# Substitutions in a minibinder against glycine cleavage system H protein

The target is glycine cleavage system H protein, the lipoyl-bearing carrier that shuttles intermediates between enzymes as glycine is broken down. The site spans several strands and neighboring loops and helices, where exposed hydrophobic side chains lie among acidic ones.

Target sequence: MLAFRAIARPVAALRVRPVVAPRAAMMAMRFASTKKFSEDHEWVVVDNGVATIGITEYAQKALGDVVFVELPSVGSEIESGESIGGVESVKAASDIYAPVSGTVEEINEALGDQPSLVNKAAETDGWLAKIKLSEPGEVNELMDAEAYATFCEEQ

The starting minibinder, 66 residues long: EDDKPFSEEDLEEFNRDFRASFEAEMGPAESKEEERKHRAARRAKFDEAFPKKEAEFEARRRARNQ

In silico complex, binder last:
């Protein structure tokens, strides 16, 4: 009796040249990123290896009226979990804990004159610092928006 | 929020004056250790000064709302 073997070919990968996006479209895609969150109520958005960080709407509501923001120095080396500054309100103060490791590339200088931006636009114009990542994989350990919402409800 | 003893404008007025006075007295911090000391001093001075001004702001609000 003859044994018959049927050879199933895997579907050959179709070699399609990716459509080269226009230069403007490539720049726009570089700005799109998913927001991540820490247990210290900090948000993180990464673009081209640079993380923008700030405090969440949840955190700014809990703090109340912000009167002073202490930011790290540009050029500083920071490690995840390190206290790198602080946010002071009329009623409370809280440390800023680095959600990621890297080098401080930029700080939000507007917060020197307008610390209330942290209340008005915590997750937009109220950003705190930009960090050139040294450990990009740390971002994957942070919460997504749904996990963070659940975390806030349990507090 | 609407029941605070102060408005956003009151807080901004106080905070602008407080920060200018603090910076003039303390000068720039030149190390991380000085930054820590300045943070503690700022907190303490704010907690001492703001309640006095808050009473003034509350009185102004009561007068306007009467």
């Amino acid at each position: 009796m003859l044994a018959f073997r049927a050879i199933a070919r895997p579907v050959a990968a179709l070699r399609v040249r990716p459509v080269v996006a226009p230069r403007a479209a490539m720049m726009a895609m570089r700005f799109a990123s998913t927001k991540k969150f820490s247990e210290d109520h900090e948000w993180v958005v990464v673009d081209n290896g640079v993380a923008t960080i700030g405090i969440t709407e949840y955190a700014q509501k809990a703090l109340g009226d912000v009167v002073f923001v202490e930011l790290p120095s540009v050029g500083s080396e920071i490690e995840s979990g390190e206290s790198i500054g602080g946010v002071e309100s009329v009623k409370a103060a809280s440390d800023i804990y680095a959600p990621v490791s890297g080098t401080v590339e930029e700080i939000n200088e507007a917060l020197g004159d307008q610390p209330s931006l942290v209340n008005k636009a915590a997750e937009t114009d109220g950003w705190l610092a930009k960090i050139k990542l040294s450990e990009p994989g740390e971002v994957n350990e942070l919460m997504d928006a749904e996990a963070y919402a659940t975390f806030c409800e349990e507090q | 929020e609407d029941d605070k003893p102060f408005s956003e404008e009151d807080l901004e007025e106080f905070n602008r004056d407080f920060r200018a006075s603090f910076e003039a007295e303390m000068g720039p911090a030149e190390s991380k250790e000085e930054e820590r000391k300045h943070r503690a001093a700022r907190r303490a001075k704010f907690d001492e000064a703001f309640p006095k001004k808050e009473a003034e702001f509350e009185a102004r609000r009561r007068a306007r709302n009467q």

The binder meets the site with two helices and an N-terminal loop. Each round makes two substitutions in the working design, the best binder so far. All structures and binding changes come from a model's predictions for each variant, not from measurements.

## Round 1: Asn15Phe and Arg42Ile

Following Asn15Phe and Arg42Ile, the binder is predicted to bind far more weakly. Asn15 in helix 1 hydrogen-bonds to the backbone of target Val67, while Arg42 in helix 2 rests against target Phe68 and pairs with its Glu88. Neither hydrophobic replacement can make those polar contacts, which may be why the variant cannot be placed reliably. The starting design stays.

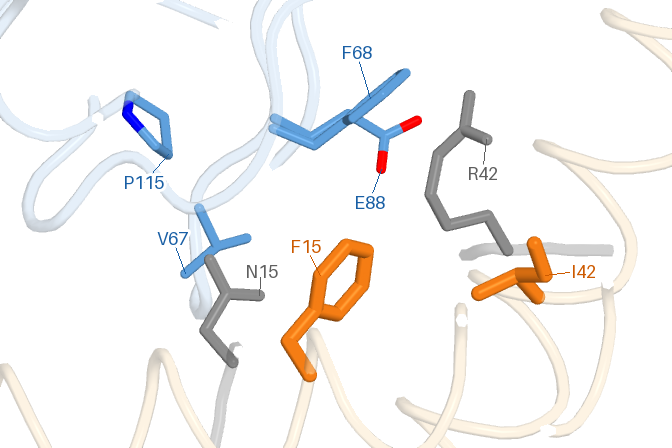
Asn15Phe and Arg42Ile near target Val67, Phe68 and Glu88, with old side chains gray, new ones orange and target residues blue. In every panel, a dashed line is a polar contact in that particular model; the discussion ignores those that don't recur across predictions.

## Round 2: Leu11Met and Arg43Ser

Should Leu11Met and Arg43Ser be adopted, the target is expected to be held far more weakly. Leu11 in helix 1 sits against target Asp65, Val67 and Val90, and Arg43 in helix 2 hydrogen-bonds to the target backbone at Ser89, Val90 and Ala92. Serine is probably too short to reach that loop, though the variant's position is too uncertain to tell. Both are dropped.

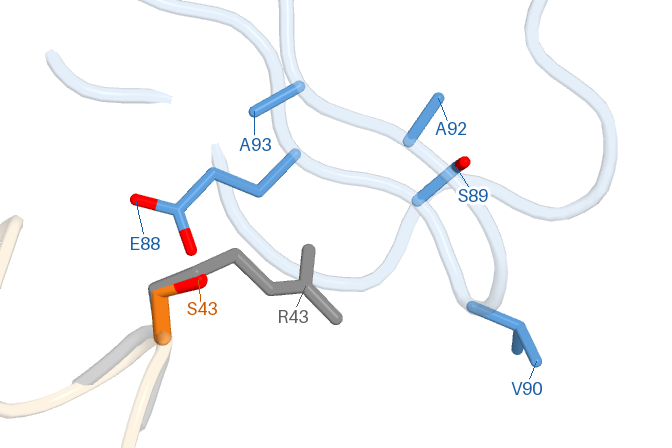
Arg43Ser beside target Ser89, Val90 and Ala92.

## Round 3: Arg39Lys and Arg43Leu

With Arg39Lys and Arg43Leu, the modelled binder appears to bind less tightly. Lys39 in helix 2 preserves arginine's salt bridges to target Glu70 and Asp95. Leu43, however, trades the backbone hydrogen bonds for simple contact with target Glu88, making it the likelier cause. Neither is kept.

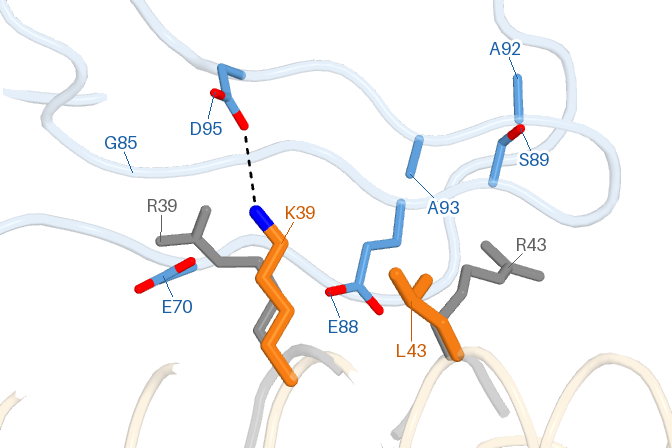
Arg39Lys and Arg43Leu with target Glu70, Glu88 and Asp95.

## Round 4: Arg19Gln and Ala40Pro

Once Arg19Gln and Ala40Pro are introduced, the design becomes a tighter binder in the prediction. In helix 1, Arg19 hydrogen-bonds to the backbone of target Gly112, whereas the shorter Gln19 bonds to that of target Val67. Position 40 makes no stable contact either way, but proline could alter the shape of helix 2.

Binder Arg36 gains a salt bridge to target Glu70, and binder Arg39 takes over from Arg42 in pairing with target Glu88. Either substitution could be responsible, and both enter the working design.

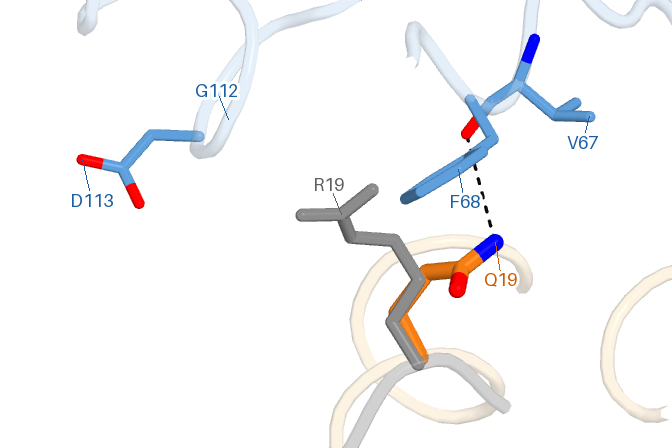
Arg19Gln among target Val67, Phe68, Gly112 and Asp113.

## Round 5: Glu35Lys and Arg43Lys

Predicted binding by the Glu35Lys and Arg43Lys variant trails that of the working design. In helix 2, Glu35 only grazes the target, while Lys35 meets target Glu70 and hydrogen-bonds to its Ser73. Lys43 still bonds to the target's loop backbone but lacks arginine's salt bridge to target Glu88. The new bridges from binder Arg36 and Arg39 also disappear, as does a hydrogen bond from binder Glu12 to target Ser116. These losses may outweigh the gains, and the pair is set aside.

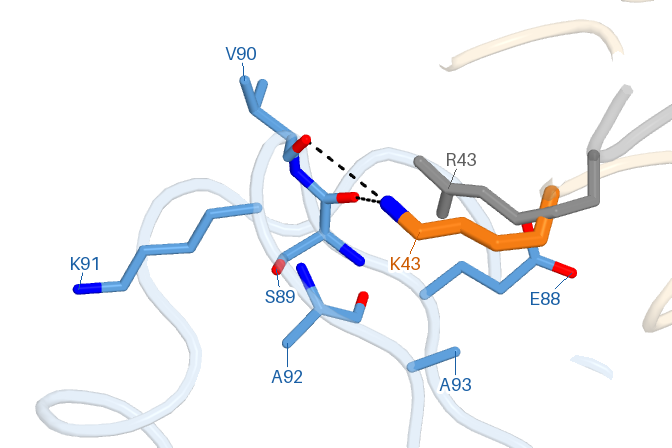
Arg43Lys beside target residues Glu88 through Ala93.

## Round 6: Lys32Trp and Glu33Asn

For Lys32Trp and Glu33Asn, the model expects binding to fall sharply. In helix 2, Lys32 only brushes target Leu71, Pro72 and Ser73, and Glu33 has no lasting partner. Such sparse contacts do not explain why the variant finds no clear binding position. Neither is retained.

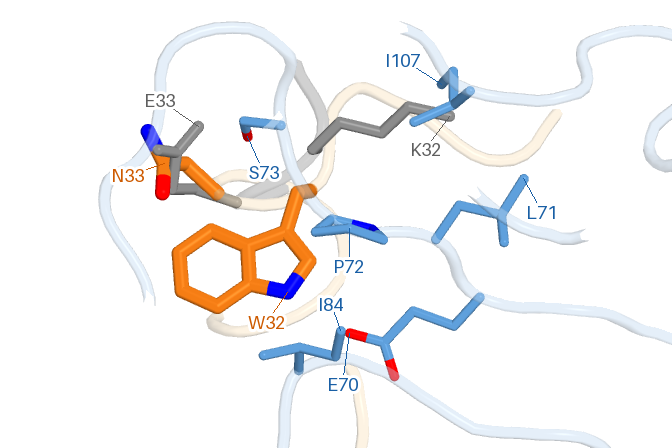
Lys32Trp and Glu33Asn with target Leu71, Pro72 and Ser73.

## Round 7: Glu35Arg and Arg36Tyr

Following Glu35Arg and Arg36Tyr, predicted binding is much weaker, with no dependable arrangement of the complex. Glu35 has little contact to lose, but Arg36 pairs with target Glu70. Neutral tyrosine cannot replace that salt bridge, a plausible cost. The working design stands.

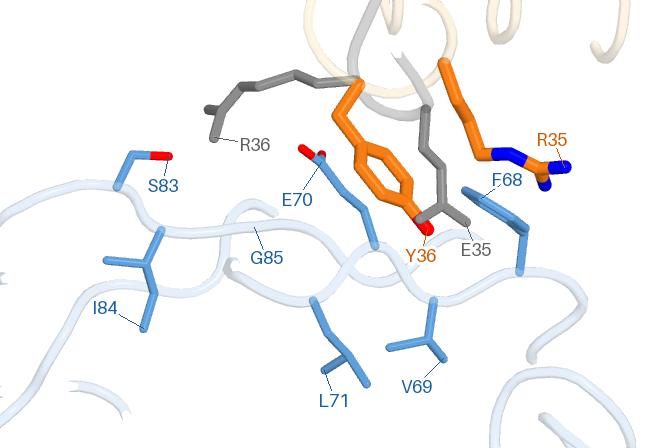
Glu35Arg and Arg36Tyr near target Phe68, Val69 and Glu70.

## Round 8: Gln19Ser and Arg39His

Should Gln19Ser and Arg39His be adopted, the model expects a far looser hold on the target. Gln19 bonds to the backbone of target Val67, and Arg39 bridges target Glu70, Glu88 and Asp95. The new contacts are uncertain, but serine has less reach, and mostly neutral histidine seems ill suited to an acidic cluster. Both are discarded.

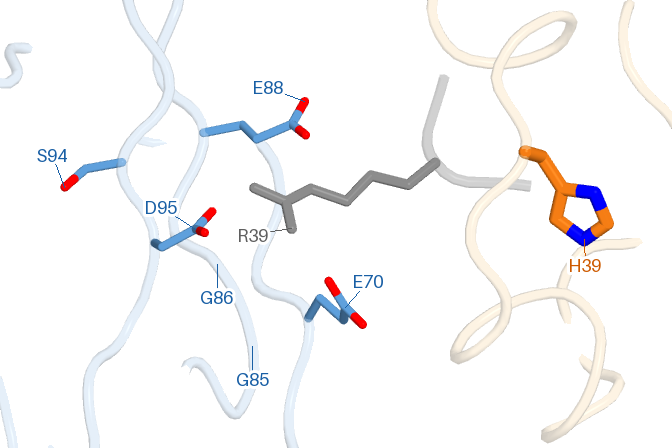
Arg39His facing target Glu70, Glu88 and Asp95.

## Round 9: Leu11Val and Gln19Val

With Leu11Val and Gln19Val, the binder appears in the model to bind far less tightly and has no settled placement. Valine may fall short of target Asp65 and Val90, which Leu11 touches, and its side chain cannot make Gln19's hydrogen bond. Two beta-branched residues could also destabilize helix 1. Neither goes forward.

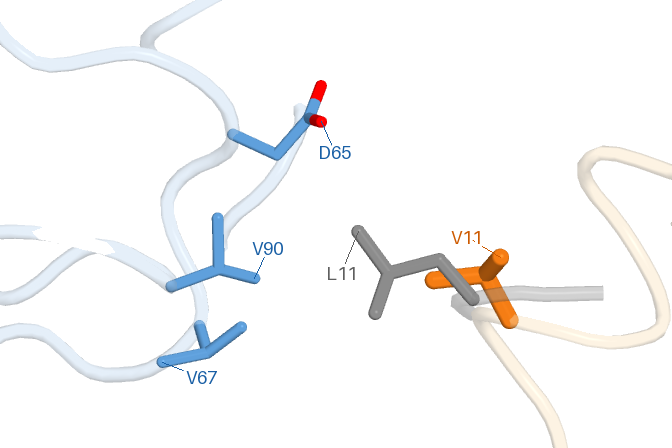
Leu11Val near target Asp65, Val67 and Val90.

## Round 10: Phe6Tyr and Glu12Asp

Once Phe6Tyr and Glu12Asp are introduced, the design is predicted to become a tighter binder. In the N-terminal loop, Phe6 hardly reaches target Asp65, while tyrosine, with its added hydroxyl, hydrogen-bonds to it.

In helix 1, the shorter Asp12 gives up a hydrogen bond to target Ser116 and a salt bridge to target Lys120. Binder Arg39 also loses its bridge to target Glu88. Tyr6 offers the more obvious explanation, but it is not tested alone. Both are kept.

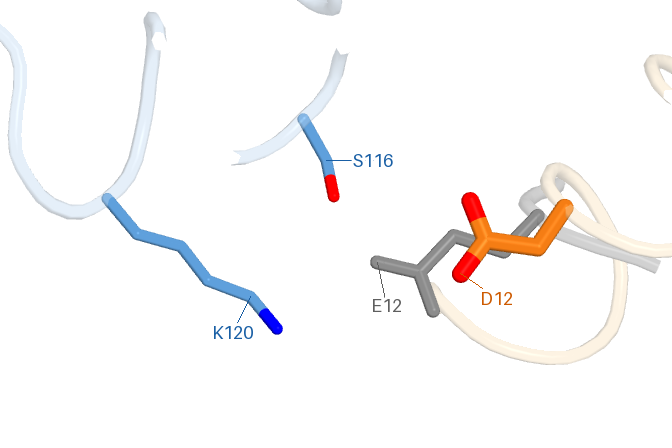
Glu12Asp beside target Ser116 and Lys120.

## Round 11: Asp17Glu and Phe50Tyr

Computed binding by the Asp17Glu and Phe50Tyr variant lags far behind that of the working design. Asp17 in helix 1 has no regular target contact, while Phe50 in helix 2 leans on target Val90. A hydroxyl may be unwelcome at this nonpolar contact, though there is no trustworthy complex to check. Both are dropped.

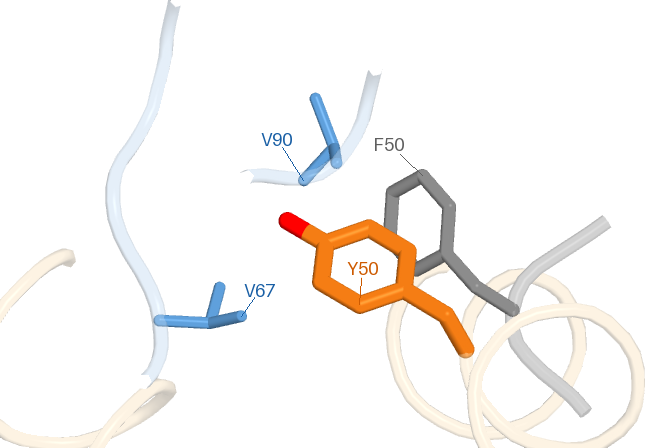
Phe50Tyr near target Val67 and Val90.

## Round 12: Asp3Gly and Glu35Lys

For Asp3Gly and Glu35Lys, the model expects a steep fall in binding. Loop position 3 has no consistent target contact before or after. Glu35 now lies against target Phe68 and Glu70, whereas Lys35 touches that glutamate and bonds to the backbone of target Leu71. The binder also shifts on the target. The local contacts do not explain the loss, and neither substitution is kept.

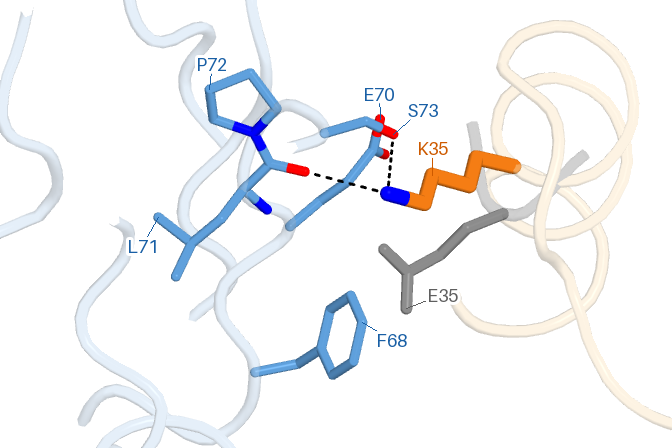
Glu35Lys with target Phe68, Glu70 and Leu71.

## Round 13: Asp12Glu and Arg39Leu

Following Asp12Glu and Arg39Leu, the binder is predicted to bind much more weakly, in no well-defined orientation. Asp12 only skims target Ser116, and glutamate there is tolerated in earlier designs. Suspicion therefore falls on Leu39, which cannot form arginine's salt bridges with target Glu70 and Asp95. The working design is unchanged.

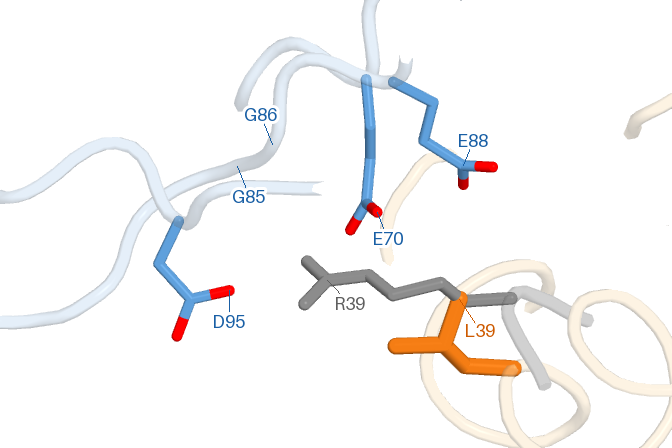
Arg39Leu facing target Glu70, Glu88 and Asp95.

## Round 14: Lys32Gly and Arg42Leu

Should Lys32Gly and Arg42Leu be adopted, the predicted grip on the target is far weaker. Lys32 contacts target Ser73 and Arg42 lies against target Phe68, but their replacements cannot be located with confidence. Glycine may loosen helix 2, and leucine may fit the aromatic ring less well than arginine's long side chain. Both are left behind.

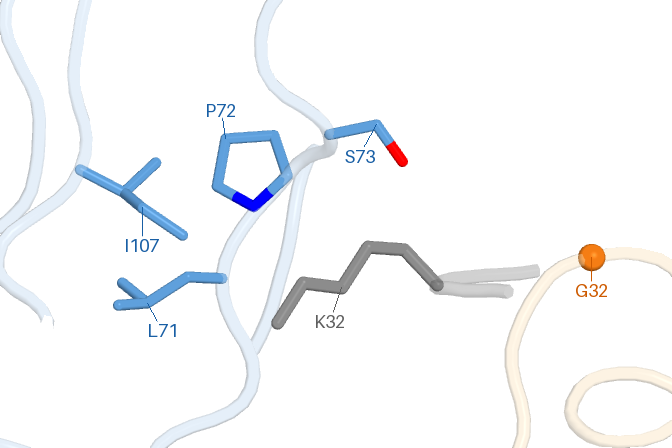
Lys32Gly near target Leu71, Pro72 and Ser73.

## Round 15: Glu33Tyr and Arg39Tyr

With Glu33Tyr and Arg39Tyr, the modelled binder appears to bind much less tightly, and no convincing complex emerges. Glu33 has no stable contact to lose, while Tyr39 removes the charge that pairs with target Glu70 and Asp95. This again suggests that the position needs a cation. Neither is adopted.

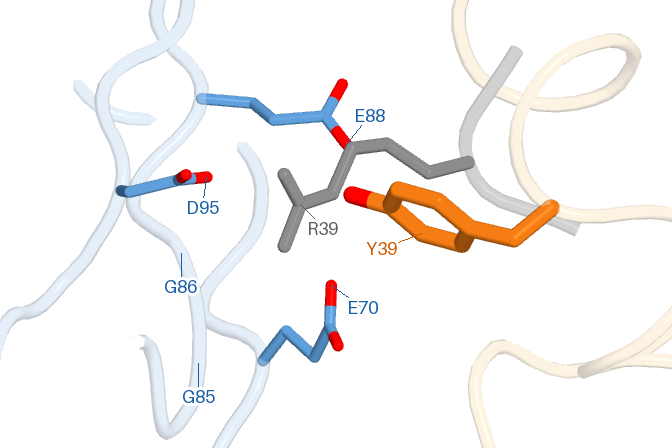
Arg39Tyr with target Glu70, Glu88 and Asp95.

## Round 16: Leu11Tyr and Phe46Tyr

Once Leu11Tyr and Phe46Tyr are introduced, the design becomes a far weaker binder in the model, with its placement unresolved. Leu11 and Phe46 cover target Val67 and Val90, one from each helix. Larger, more polar tyrosines could crowd this patch or bury unpaired hydroxyls. Both are discarded.

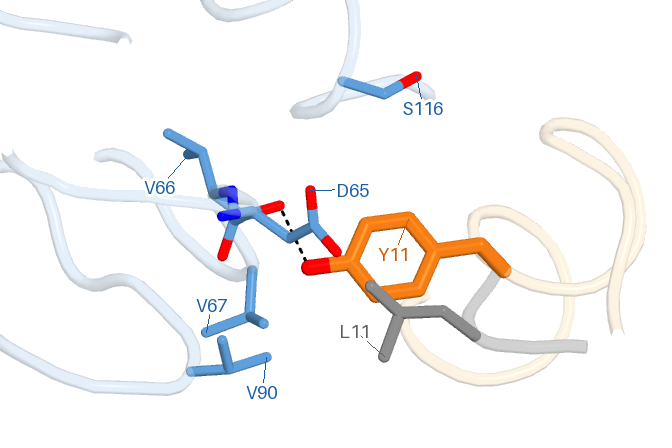
Leu11Tyr beside target Asp65, Val67 and Val90.

## Round 17: Asn15Ser and Glu35Lys

Predicted binding by the Asn15Ser and Glu35Lys variant surpasses that of the working design. The smaller Ser15 preserves asparagine's contact with target Val67, including the backbone hydrogen bond. Lys35 replaces a like charge beside target Glu70 and bonds to the backbone of target Leu71. Binder Lys4, Glu8 and Asp12 gain contacts with target Asp65, Ser116 and Gln114, respectively.

Both substitutions are kept. Lys35 makes the same contacts in round 12 with the opposite outcome, so the accompanying substitution seems to matter.

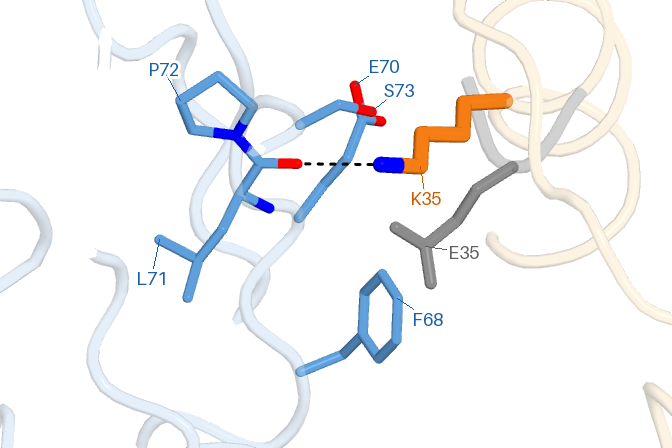
Glu35Lys near target Glu70, Leu71 and Ser73.

## The resulting design

The best design comes from round 17 and carries Phe6Tyr, Glu12Asp, Asn15Ser, Arg19Gln, Glu35Lys and Ala40Pro. Its interface is modelled with confidence, and it is predicted to bind far better than the starting design.

Final sequence: EDDKPYSEEDLDEFSRDFQASFEAEMGPAESKEEKRKHRPARRAKFDEAFPKKEAEFEARRRARNQ

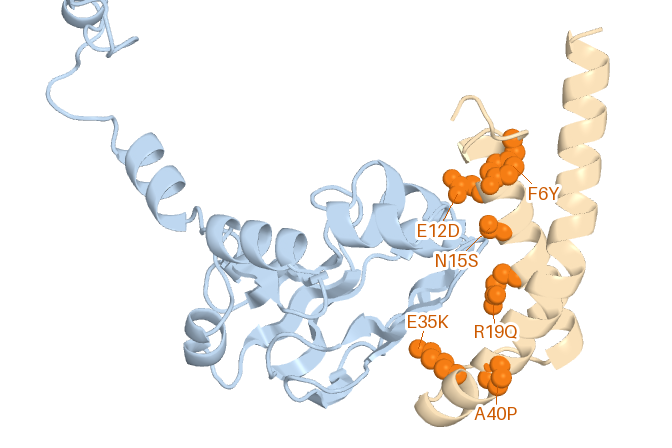
The final complex, with the target pale blue, the binder pale orange and substituted side chains as orange spheres.

## What this target wants from a binder

The predictions favor nonpolar side chains over target Val67 and Val90, supplied by binder Leu11, Phe46 and Phe50. Beside them, they favor arginines on helix 2. Binder Arg39 pairs with target Glu70 and Asp95, binder Arg42 meets target Phe68 and Glu88, and binder Arg43 engages target Glu88 and the adjoining loop backbone.

The favored design also has hydrogen-bonding side chains at binder Tyr6, Ser15 and Lys35, which reach target Asp65 and the backbones of target Val67 and Leu71. Binder Gln19, favored together with Pro40, ends up against target Phe68.

Because the substitutions come in pairs, lessons about single positions remain inferences. Within that limit, the predictions argue against removing the charge at binder position 39, replacing its Leu11, Arg42 or Arg43, or adding hydroxyls to the phenylalanines that cover the target's valines.